Side-chain substitutions in an antibody Fv against a RelE/ParE toxin

The target was a bacterial type II toxin-antitoxin system RelE/ParE family toxin.

Target sequence: MSRSLAFRRQARQEFDAAGDWYERERSGLGQAFLAEVERVLQRVVSNPEAFPEVLEGIRKAVIKRFPYCLYFRIRGEVIVVLAVFHSARNPAVWRTRK

Starting Fv, numbered sequentially along each chain: VH: EVQLVQSGAEVKKPGESLKISCKGSGHASFLSTVGWVRQMPGKGLEWMGIINFLTSNTRYSPSFQGQVTISADKSITTAYLQWSSLKASDTAMYYCARRENIEDDQPVYWGQGTLVTVSS VL: DIVMTQTPLSSPVTLGQPASISCRSSQSLEDQFGNTALSWLQQRPGQPPRLLIYKVSDRDSGVPDRFSGSGAGTDFTLKISRVEAEDVGVYYCMQILYLPYTFGGGTKVEIK

The two are predicted to dock like this:
């Protein structure tokens, strides 16, 4: 059985903001972003250990076609999404999230 | 801010099948869990089961396991509750309730309800 | 299953006076993130349930500040500081920590 998923509130805010921003840039682009994030999350919950560890306990998933990465941690039966982070931003913003 | 719109009231006979729906608004439905709640006439609320939109996994309350089927169509952001053979005791109001998959204990938002009446 | 016990069963209240509703859970509602998975719902006559308060004390958008929630561990309270006519209905506590999610039996608030 796949692990469950939980977003940190900051990560959910980042995800929502990105989707909204892309939809304002072009109709349908936010939907495309959401679809890529969904595909990544399905892979993450089914096989989280396949994703490279970039800090102790924190793994990174690349969101194809968009300059965003998803950062997550495995906490038992739960995958905790820590950040949905634009590649150009300073990674210090999320490094302290637990 | 989340709006949930349920299908209309149903009048059925015992033994008939039924599928009622709950359509959500907004994007990112795959981050949601939708549950079904029964309220029998004059009674309190009973949690029947849930579906996780990302995985399509369902979990049922023990008293409803095997009694109903919960499903979803993610392309139209819709969850379903269905019976293969209705009983008169299924007469009740049925609500859907939606929760986001966020670590905080996030709000659970409710649909308007679907009245199901099962009588001879 | 987590048992949720509400008191009182009925709370007749004079307009403008406070009301207080108690909810007790059979076990702690603290989740693995340190949050407490306790919500309060309002069901006005003939209407669906409406979320009032989540995480014990956080009011949902559009909920008047006369509604307040408090508690910790297994004991929780919903207070209405000054009851108005529109507050008539049944109030439920609800836990969403473990499946099956469970509700208190409800408390009917009515104007006497």
């Amino acid at each position: 059985m796949s692990r469950s998923l939980a977003f940190r509130r900051q990560a959910r805010q980042e995800f929502d903001a990105a989707g909204d921003w892309y939809e304002r840039e072009r109709s349908g682009l936010g939907q495309a972003f959401l679809a890529e994030v969904e595909r990544v999350l399905q892979r993450v919950v089914s096989n989280p250990e396949a994703f490279p560890e970039v800090l102790e306990g924190i793994r990174k998933a690349v969101i194809k076609r968009f300059p965003y990465c998803l950062y997550f941690r495995i906490r038992g039966e739960v995958i905790v999404v820590l950040a949905v982070f634009h590649s150009a931003r300073n990674p210090a913003v999320w490094r302290t999230r637990k | 801010e989340v709006q949930l719109v349920q299908s209309g009231a149903e009048v059925k006979k015992p033994g008939e099948s039924l599928k009622i729906s709950c359509k959500g608004s907004g994007h990112a439905s795959f981050l949601s869990t939708v549950g079904w709640v029964r309220q029998m006439p004059g009674k309190g609320l009973e949690w029947m089961g849930i579906i996780n939109f990302l995985t399509s996994n369902t979990r049922y309350s023990p008293s409803f396991q095997g009694q109903v089927t919960i499903s979803a169509d993610k392309s139209i952001t819709t969850a379903y509750l269905q019976w293969s053979s209705l009983k008169a005791s299924d007469t009740a109001m049925y609500y859907c309730a939606r929760r986001e998959n966020i670590e905080d204990d996030q709000p659970v938002y409710w649909g308007q309800g679907t009245l199901v009446t099962v009588s001879s | 299953d987590i048992v949720m016990t509400q008191t009182p069963l009925s709370s007749p209240v004079t307009l403008g006076q406070p009301a207080s509703i108690s909810c007790r859970s059979s076990q702690s509602l603290e989740d693995q993130f340190g949050n407490t998975a306790l919500s309060w719902l309002q069901q006005r006559p003939g209407q669906p349930p409406r979320l009032l308060i989540y995480k014990v004390s956080d009011r949902d958008s559009g909920v008047p500040d006369r509604f307040s929630g408090s508690g910790a561990g297994t004991d929780f309270t919903l207070k209405i500081s000054r009851v108005e006519a529109e507050d008539v209905g049944v109030y439920y506590c609800m836990q969403i920590l473990y499946l099956p999610y469970t509700f208190g039996g409800g408390t009917k608030v009515e104007i006497k």

All structures here were predicted, and every binding outcome was computed from them rather than measured.

In this binder, heavy p.Ala28Trp/p.Glu103Trp was predicted to reduce binding sharply relative to the starting design, the initial incumbent. Heavy Ala28 in CDR-H1 had rested on target Phe15, while heavy Glu103 in CDR-H3 had made a backbone hydrogen bond with target Phe7 and a salt bridge with target Arg8. The mutant could not be placed reliably. Crowding was plausible, but neither tryptophan could be blamed alone.

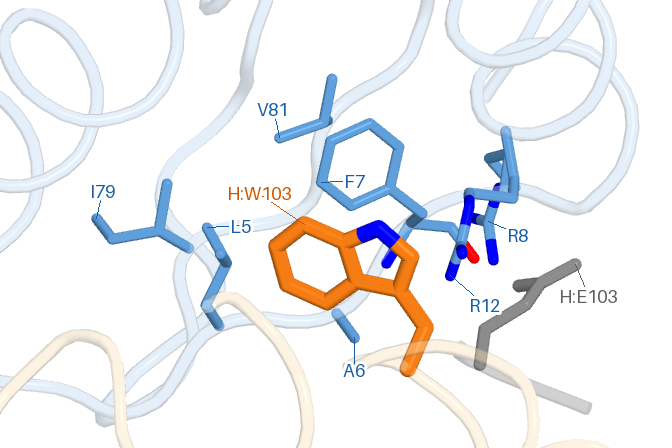
Heavy p.Glu103Trp is laid onto the earlier pose near target Ala6, Phe7 and Arg8, with the old side chain gray, the new one orange and target residues blue. The close-ups each come from a single predicted structure, whose polar contacts are dashed; only those that persist from model to model count as bonds in the text.

The predicted outcome of heavy p.Phe30Trp/p.Glu100Gln was a less stable complex. In CDR-H1, tryptophan kept the phenylalanine's contacts with target Phe15 and Glu38 but exchanged Leu34 and Val37 for Leu41. In CDR-H3, neutral glutamine only grazed target Arg12, where glutamate had formed a salt bridge. Contacts with target Val45 and Met1 also disappeared. Either substitution could have been responsible.

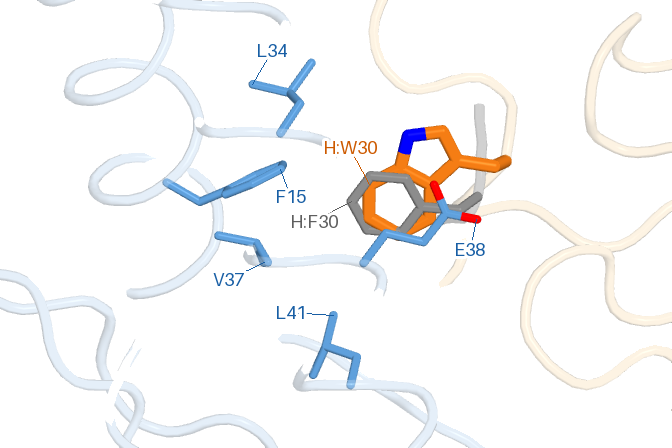
Heavy p.Phe30Trp is shown with target Phe15, Leu34, Val37, Glu38 and Leu41.

After heavy p.Ile102Asp, the binder was expected to hold the target far more loosely than the incumbent did. This CDR-H3 isoleucine had lain against target Arg12, and no dependable pose emerged with aspartate. An acid might seem a natural partner, but arginine also has a hydrocarbon stem, which probably favored a nonpolar neighbor here.

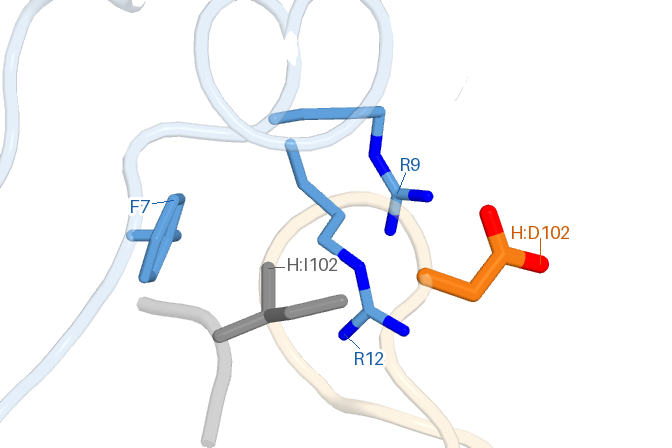
Heavy p.Ile102Asp is laid onto the earlier pose near target Phe7, Arg9 and Arg12.

Heavy p.Glu100Val/p.Asp104Ser greatly reduced predicted binding. These CDR-H3 acids had paired with target Arg12 and Arg9, respectively, and the mutant's position was uncertain. Removing negative charge opposite a basic helical patch was a likely cause, although the substitutions' shares could not be separated.

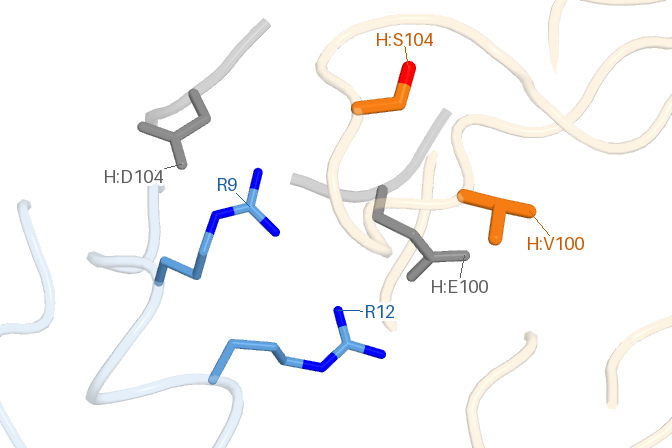
Heavy p.Glu100Val/p.Asp104Ser is laid onto the earlier pose beside target Arg9 and Arg12.

The computed outcome of heavy p.Phe30Lys was a severely destabilized complex. The phenylalanine had nestled among target Phe15, Leu34, Val37 and Glu38. Lysine yielded no trustworthy pose, presumably because this largely hydrophobic surface suited a charge poorly, even with a glutamate nearby.

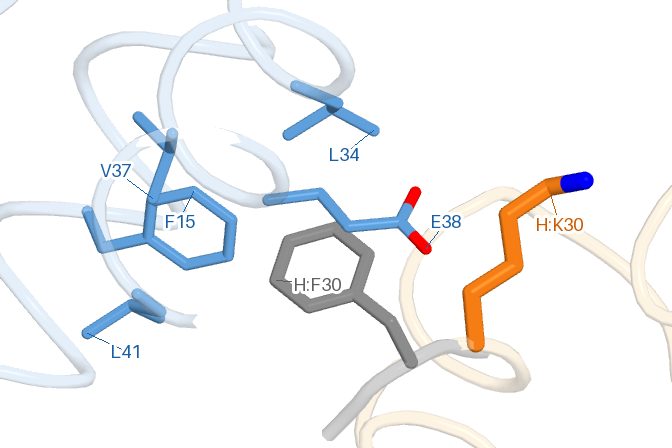
Heavy p.Phe30Lys is laid onto the earlier pose among target Phe15, Leu34 and Glu38.

After heavy p.Ile102Trp, the modelled hold on the target was looser than the incumbent's. Tryptophan leaned on target Arg9 instead of Arg12. Heavy Asn101 gained contact with target Leu5, but heavy Phe30 lost target Phe15 and heavy Glu103 lost its salt bridge to target Arg8, suggesting that the large ring unsettled the wider interface.

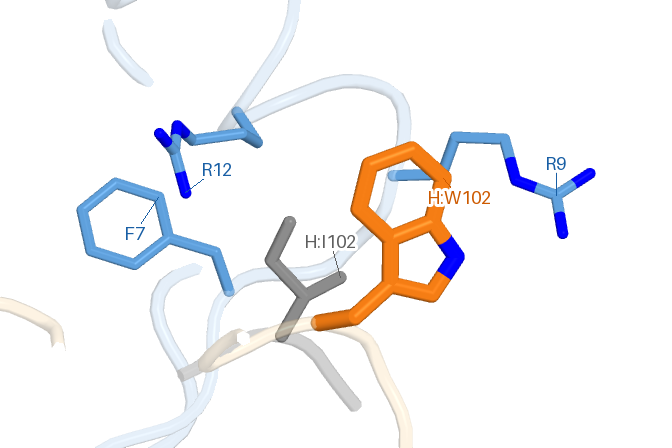
Heavy p.Ile102Trp is shown with target Phe7, Arg9 and Arg12.

In this binder, heavy p.Glu100His was predicted to reduce binding. Its contacts could not be established, but a mostly neutral histidine was unlikely to replace the glutamate's salt bridge to target Arg12. This single substitution supported a preference for an acid at heavy position 100.

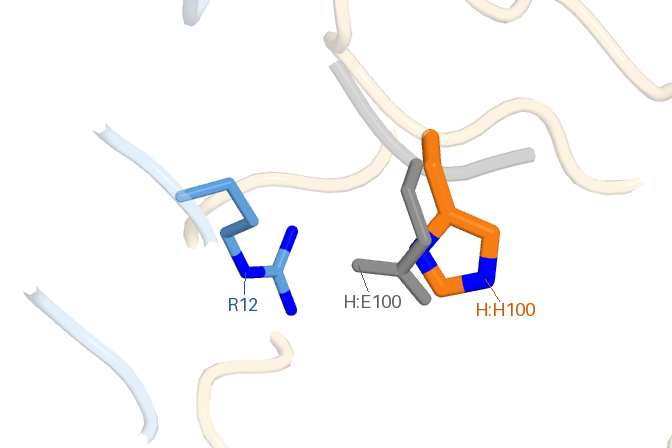
Heavy p.Glu100His is shown beside target Arg12.

Heavy p.Arg59Trp left the predicted stability of the complex essentially unchanged. The CDR-H2 arginine had touched target Met1, whereas tryptophan found no consistent partner, so that contact with the target's terminus seemed dispensable. The starting design remained the incumbent.

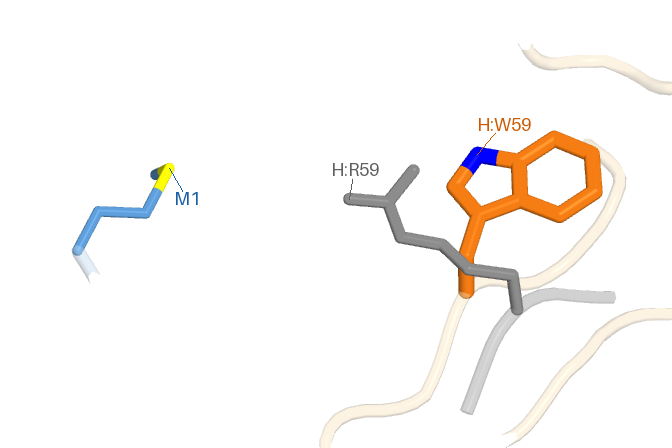
Heavy p.Arg59Trp is shown with target Met1.

After heavy p.Asn101Phe, the binder was predicted to hold the target far more tightly than the incumbent did. This CDR-H3 position kept its backbone hydrogen bond with target Phe7, and the new ring settled against target Leu5, a strand residue. Burying nonpolar surface beside the existing backbone pairing probably explained the gain, despite heavy Arg59 losing target Met1. This mutant became the incumbent.

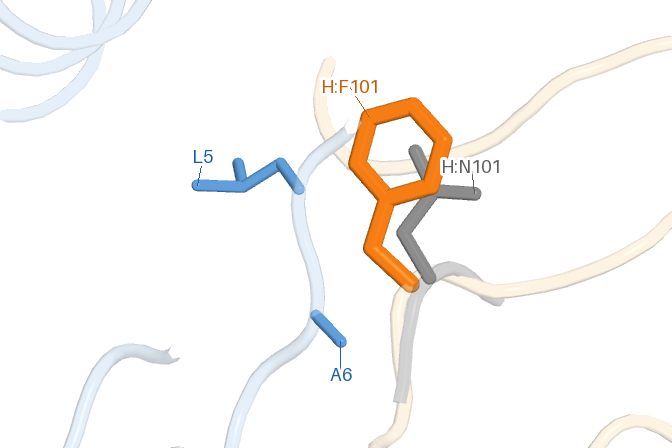
Heavy p.Asn101Phe is shown with target Leu5 and Ala6.

The predicted outcome of heavy p.Glu103Ile was a more stable complex. Isoleucine gave up the salt bridge to target Arg8 and a hydrogen bond to the target Arg9 backbone, but kept the backbone bond with target Phe7 and fitted against target Ala6, Phe7, Arg8 and Val80. A branched hydrocarbon apparently suited this mostly nonpolar strand surface, and heavy Asp104 picked up target Arg8, perhaps offsetting the lost charge pair. Light Gln32 also reached target Arg75, while heavy Leu54 lost target Val45. The substitution was carried forward.

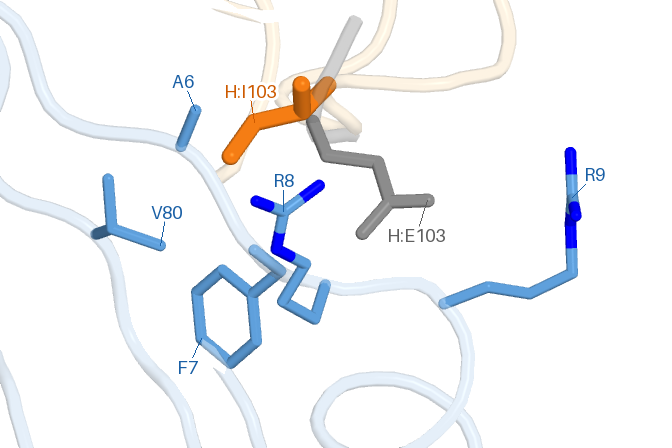
Heavy p.Glu103Ile is shown with target Ala6, Phe7, Arg8 and Val80.

After heavy p.Ile102Pro, the computed hold was much looser than the incumbent's. Isoleucine had lain along target Arg9 and Arg12, and the mutant had no reliable placement. Proline restricts the backbone, so besides removing that packing it may have distorted the neighboring hydrogen bonds to target Phe7.

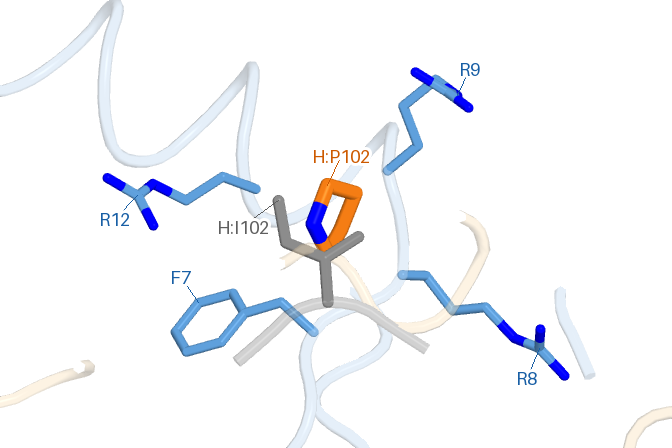
Heavy p.Ile102Pro is shown with target Phe7, Arg9 and Arg12.

In this binder, heavy p.Leu54Asn/p.Asp105Met strongly reduced predicted binding. Heavy Leu54 in CDR-H2 had covered target Glu38, Leu41 and Gln42, with its backbone hydrogen-bonded to that glutamine, whereas heavy Asp105 in CDR-H3 had only brushed target Arg9. The new pose was unresolved. Losing leucine's nonpolar cover on the helix was a plausible cause, but the pair did not isolate it.

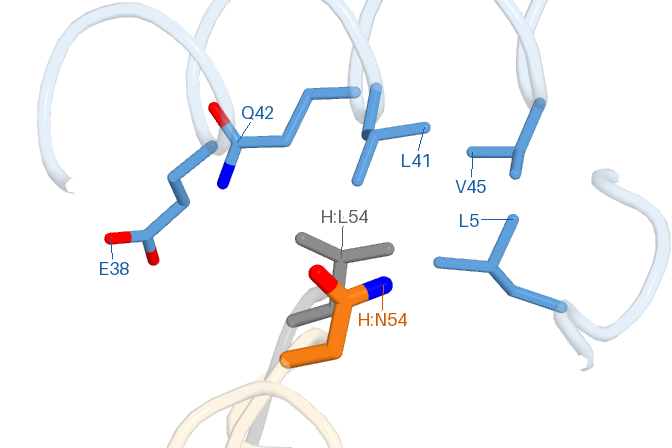
Heavy p.Leu54Asn is shown with target Glu38, Leu41 and Gln42.

The computed outcome of heavy p.Ser29Phe/p.Pro107Arg was a stabilized complex. The contacts did not explain this. Neither serine nor phenylalanine engaged the target steadily from CDR-H1, and in CDR-H3 a noncontacting proline gave way to an arginine near target Arg9, where like charges would ordinarily repel. Both substitutions entered the incumbent, with neither credited separately.

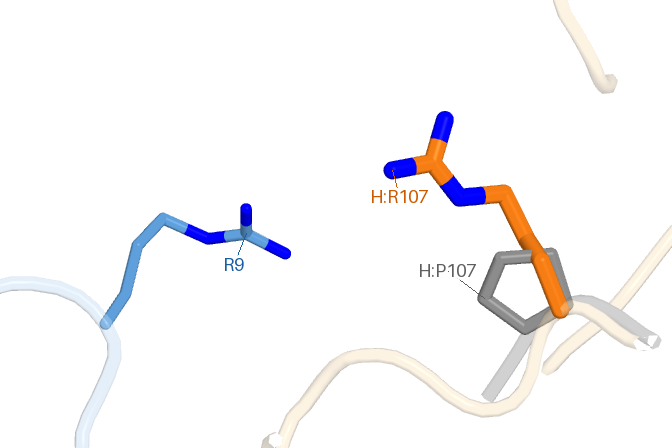
Heavy p.Pro107Arg is shown near target Arg9.

After heavy p.His27Trp, the binder was expected to hold on about as tightly as the incumbent. Like histidine, this CDR-H1 tryptophan hydrogen-bonded to target Asp16 and lay against it and target Leu34. It also reached target Phe15 and Gly19, but the broader contact brought no evident advantage, and histidine stayed.

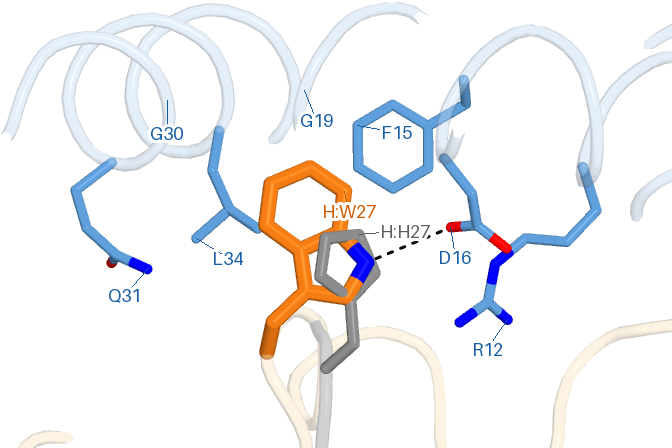
Heavy p.His27Trp is shown with target Phe15, Asp16, Gly19 and Leu34.

Heavy p.Phe30Tyr did not appreciably alter predicted binding. Tyrosine stayed against target Leu34 and Glu38 and hydrogen-bonded to their backbone, but lost target Phe15, while heavy Ala28 gained target Leu34. These gains and losses may have balanced, and phenylalanine was retained.

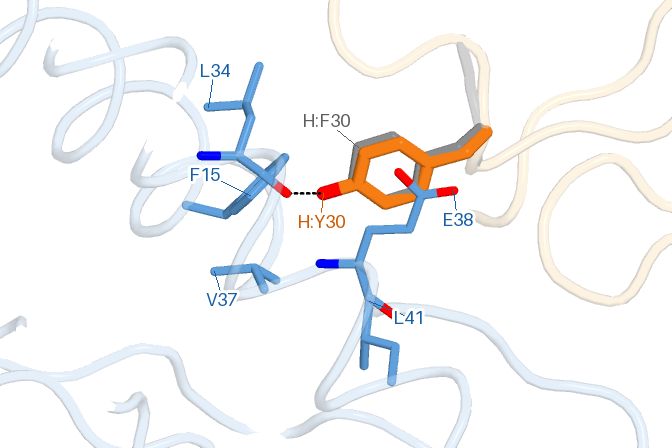
Heavy p.Phe30Tyr is shown with target Phe15, Leu34 and Glu38.

The predicted outcome of heavy p.Phe30Lys/p.Ile103Trp was a greatly destabilized complex. The incumbent's phenylalanine had rested on the target's helices and its isoleucine on the strands, but the mutant could not be positioned with confidence. The lysine had already been very damaging alone in the starting design, so any added cost of tryptophan remained unknown.

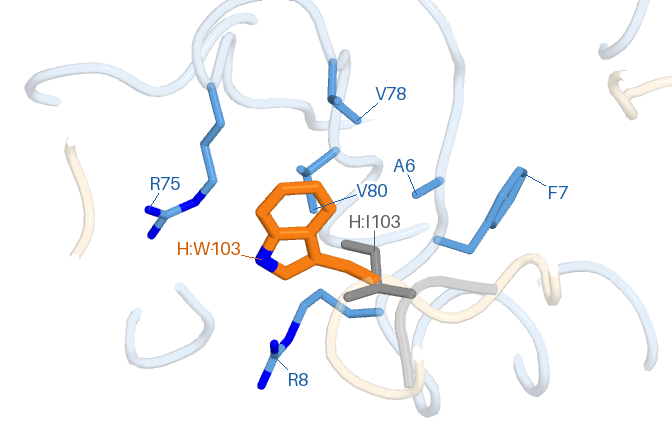
Heavy p.Ile103Trp is shown with target Ala6, Phe7, Arg8 and Val80.

After heavy p.Ile103Val, the modelled hold was about as tight as the incumbent's. Valine preserved the backbone bond with target Phe7 and the packing against target Ala6 and Val80, which apparently sufficed. It no longer lay against target Phe7 or Arg8, and heavy Ile102 lost target Arg12. Isoleucine was kept.

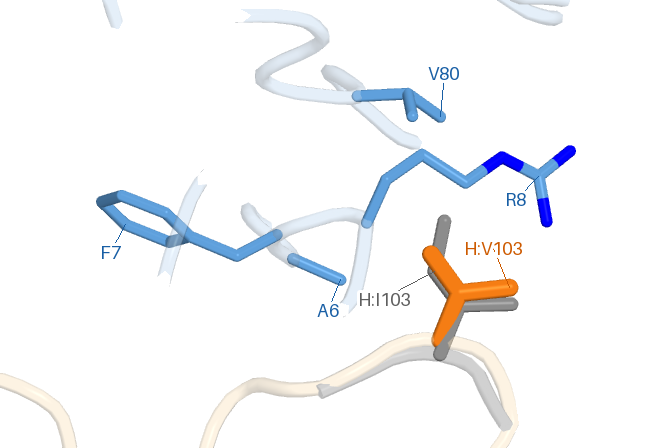
Heavy p.Ile103Val is shown with target Ala6, Phe7, Arg8 and Val80.

In this binder, heavy p.Leu54Glu/p.Asp105Ser was predicted to reduce binding drastically. In the incumbent, heavy Leu54 lay against target Leu41 and Gln42, and heavy Asp105 now formed a salt bridge with target Arg9. No convincing pose was obtained. Placing a charge against the target's leucine, removing the salt bridge, or both could have accounted for the decline.

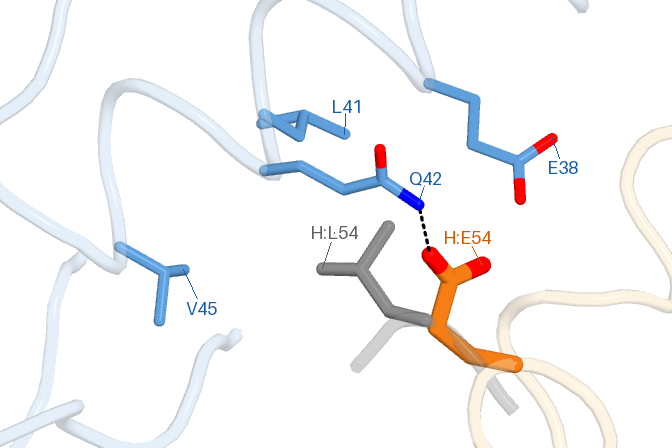
Heavy p.Leu54Glu is shown with target Glu38, Leu41, Gln42 and Val45.

The best design overall carried heavy p.Ser29Phe/p.Asn101Phe/p.Glu103Ile/p.Pro107Arg with the light chain unchanged. Its interface was modelled confidently, and its predicted binding ranked far above that of the start.

Its sequence was: VH: EVQLVQSGAEVKKPGESLKISCKGSGHAFFLSTVGWVRQMPGKGLEWMGIINFLTSNTRYSPSFQGQVTISADKSITTAYLQWSSLKASDTAMYYCARREFIIDDQRVYWGQGTLVTVSS VL: DIVMTQTPLSSPVTLGQPASISCRSSQSLEDQFGNTALSWLQQRPGQPPRLLIYKVSDRDSGVPDRFSGSGAGTDFTLKISRVEAEDVGVYYCMQILYLPYTFGGGTKVEIK

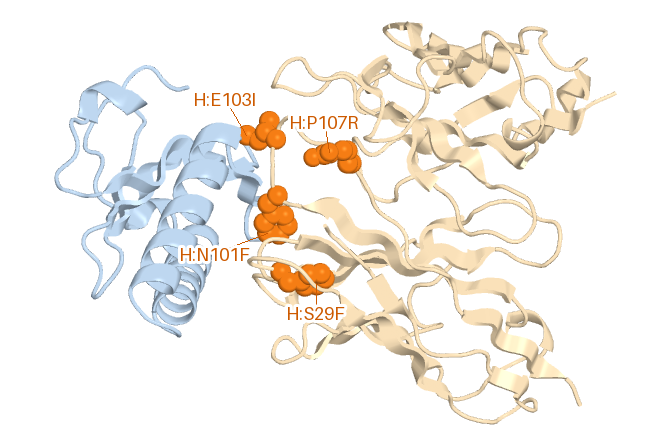
The whole final complex is shown with the target pale blue, the binder pale orange and side chains that differ from the start as orange spheres.

The predictions favored a CDR-H3 that paired its backbone with target Phe7 and offered nonpolar side chains around that pairing: phenylalanine at heavy 101 for target Leu5, isoleucine at heavy 102 for target Arg9 and Arg12, and isoleucine or valine at heavy 103 for target Ala6 and Val80. They also favored glutamate at heavy 100 opposite target Arg12, and phenylalanine or tyrosine at heavy 30 on the helical surface. Leucine at heavy 54, the acids at heavy 104 and 105, and heavy Phe29 with Arg107 were supported only by paired substitutions. Heavy Leu31 and Lys74 and light Gln32 and Phe33 made contacts but were never varied.

The predictions disfavored lysine at heavy 30, histidine at heavy 100, and aspartate, proline or tryptophan at heavy 102. Bulk alone was no route to improvement: tryptophan was tolerated at heavy 27 and 59, but no mutant that introduced it surpassed the incumbent.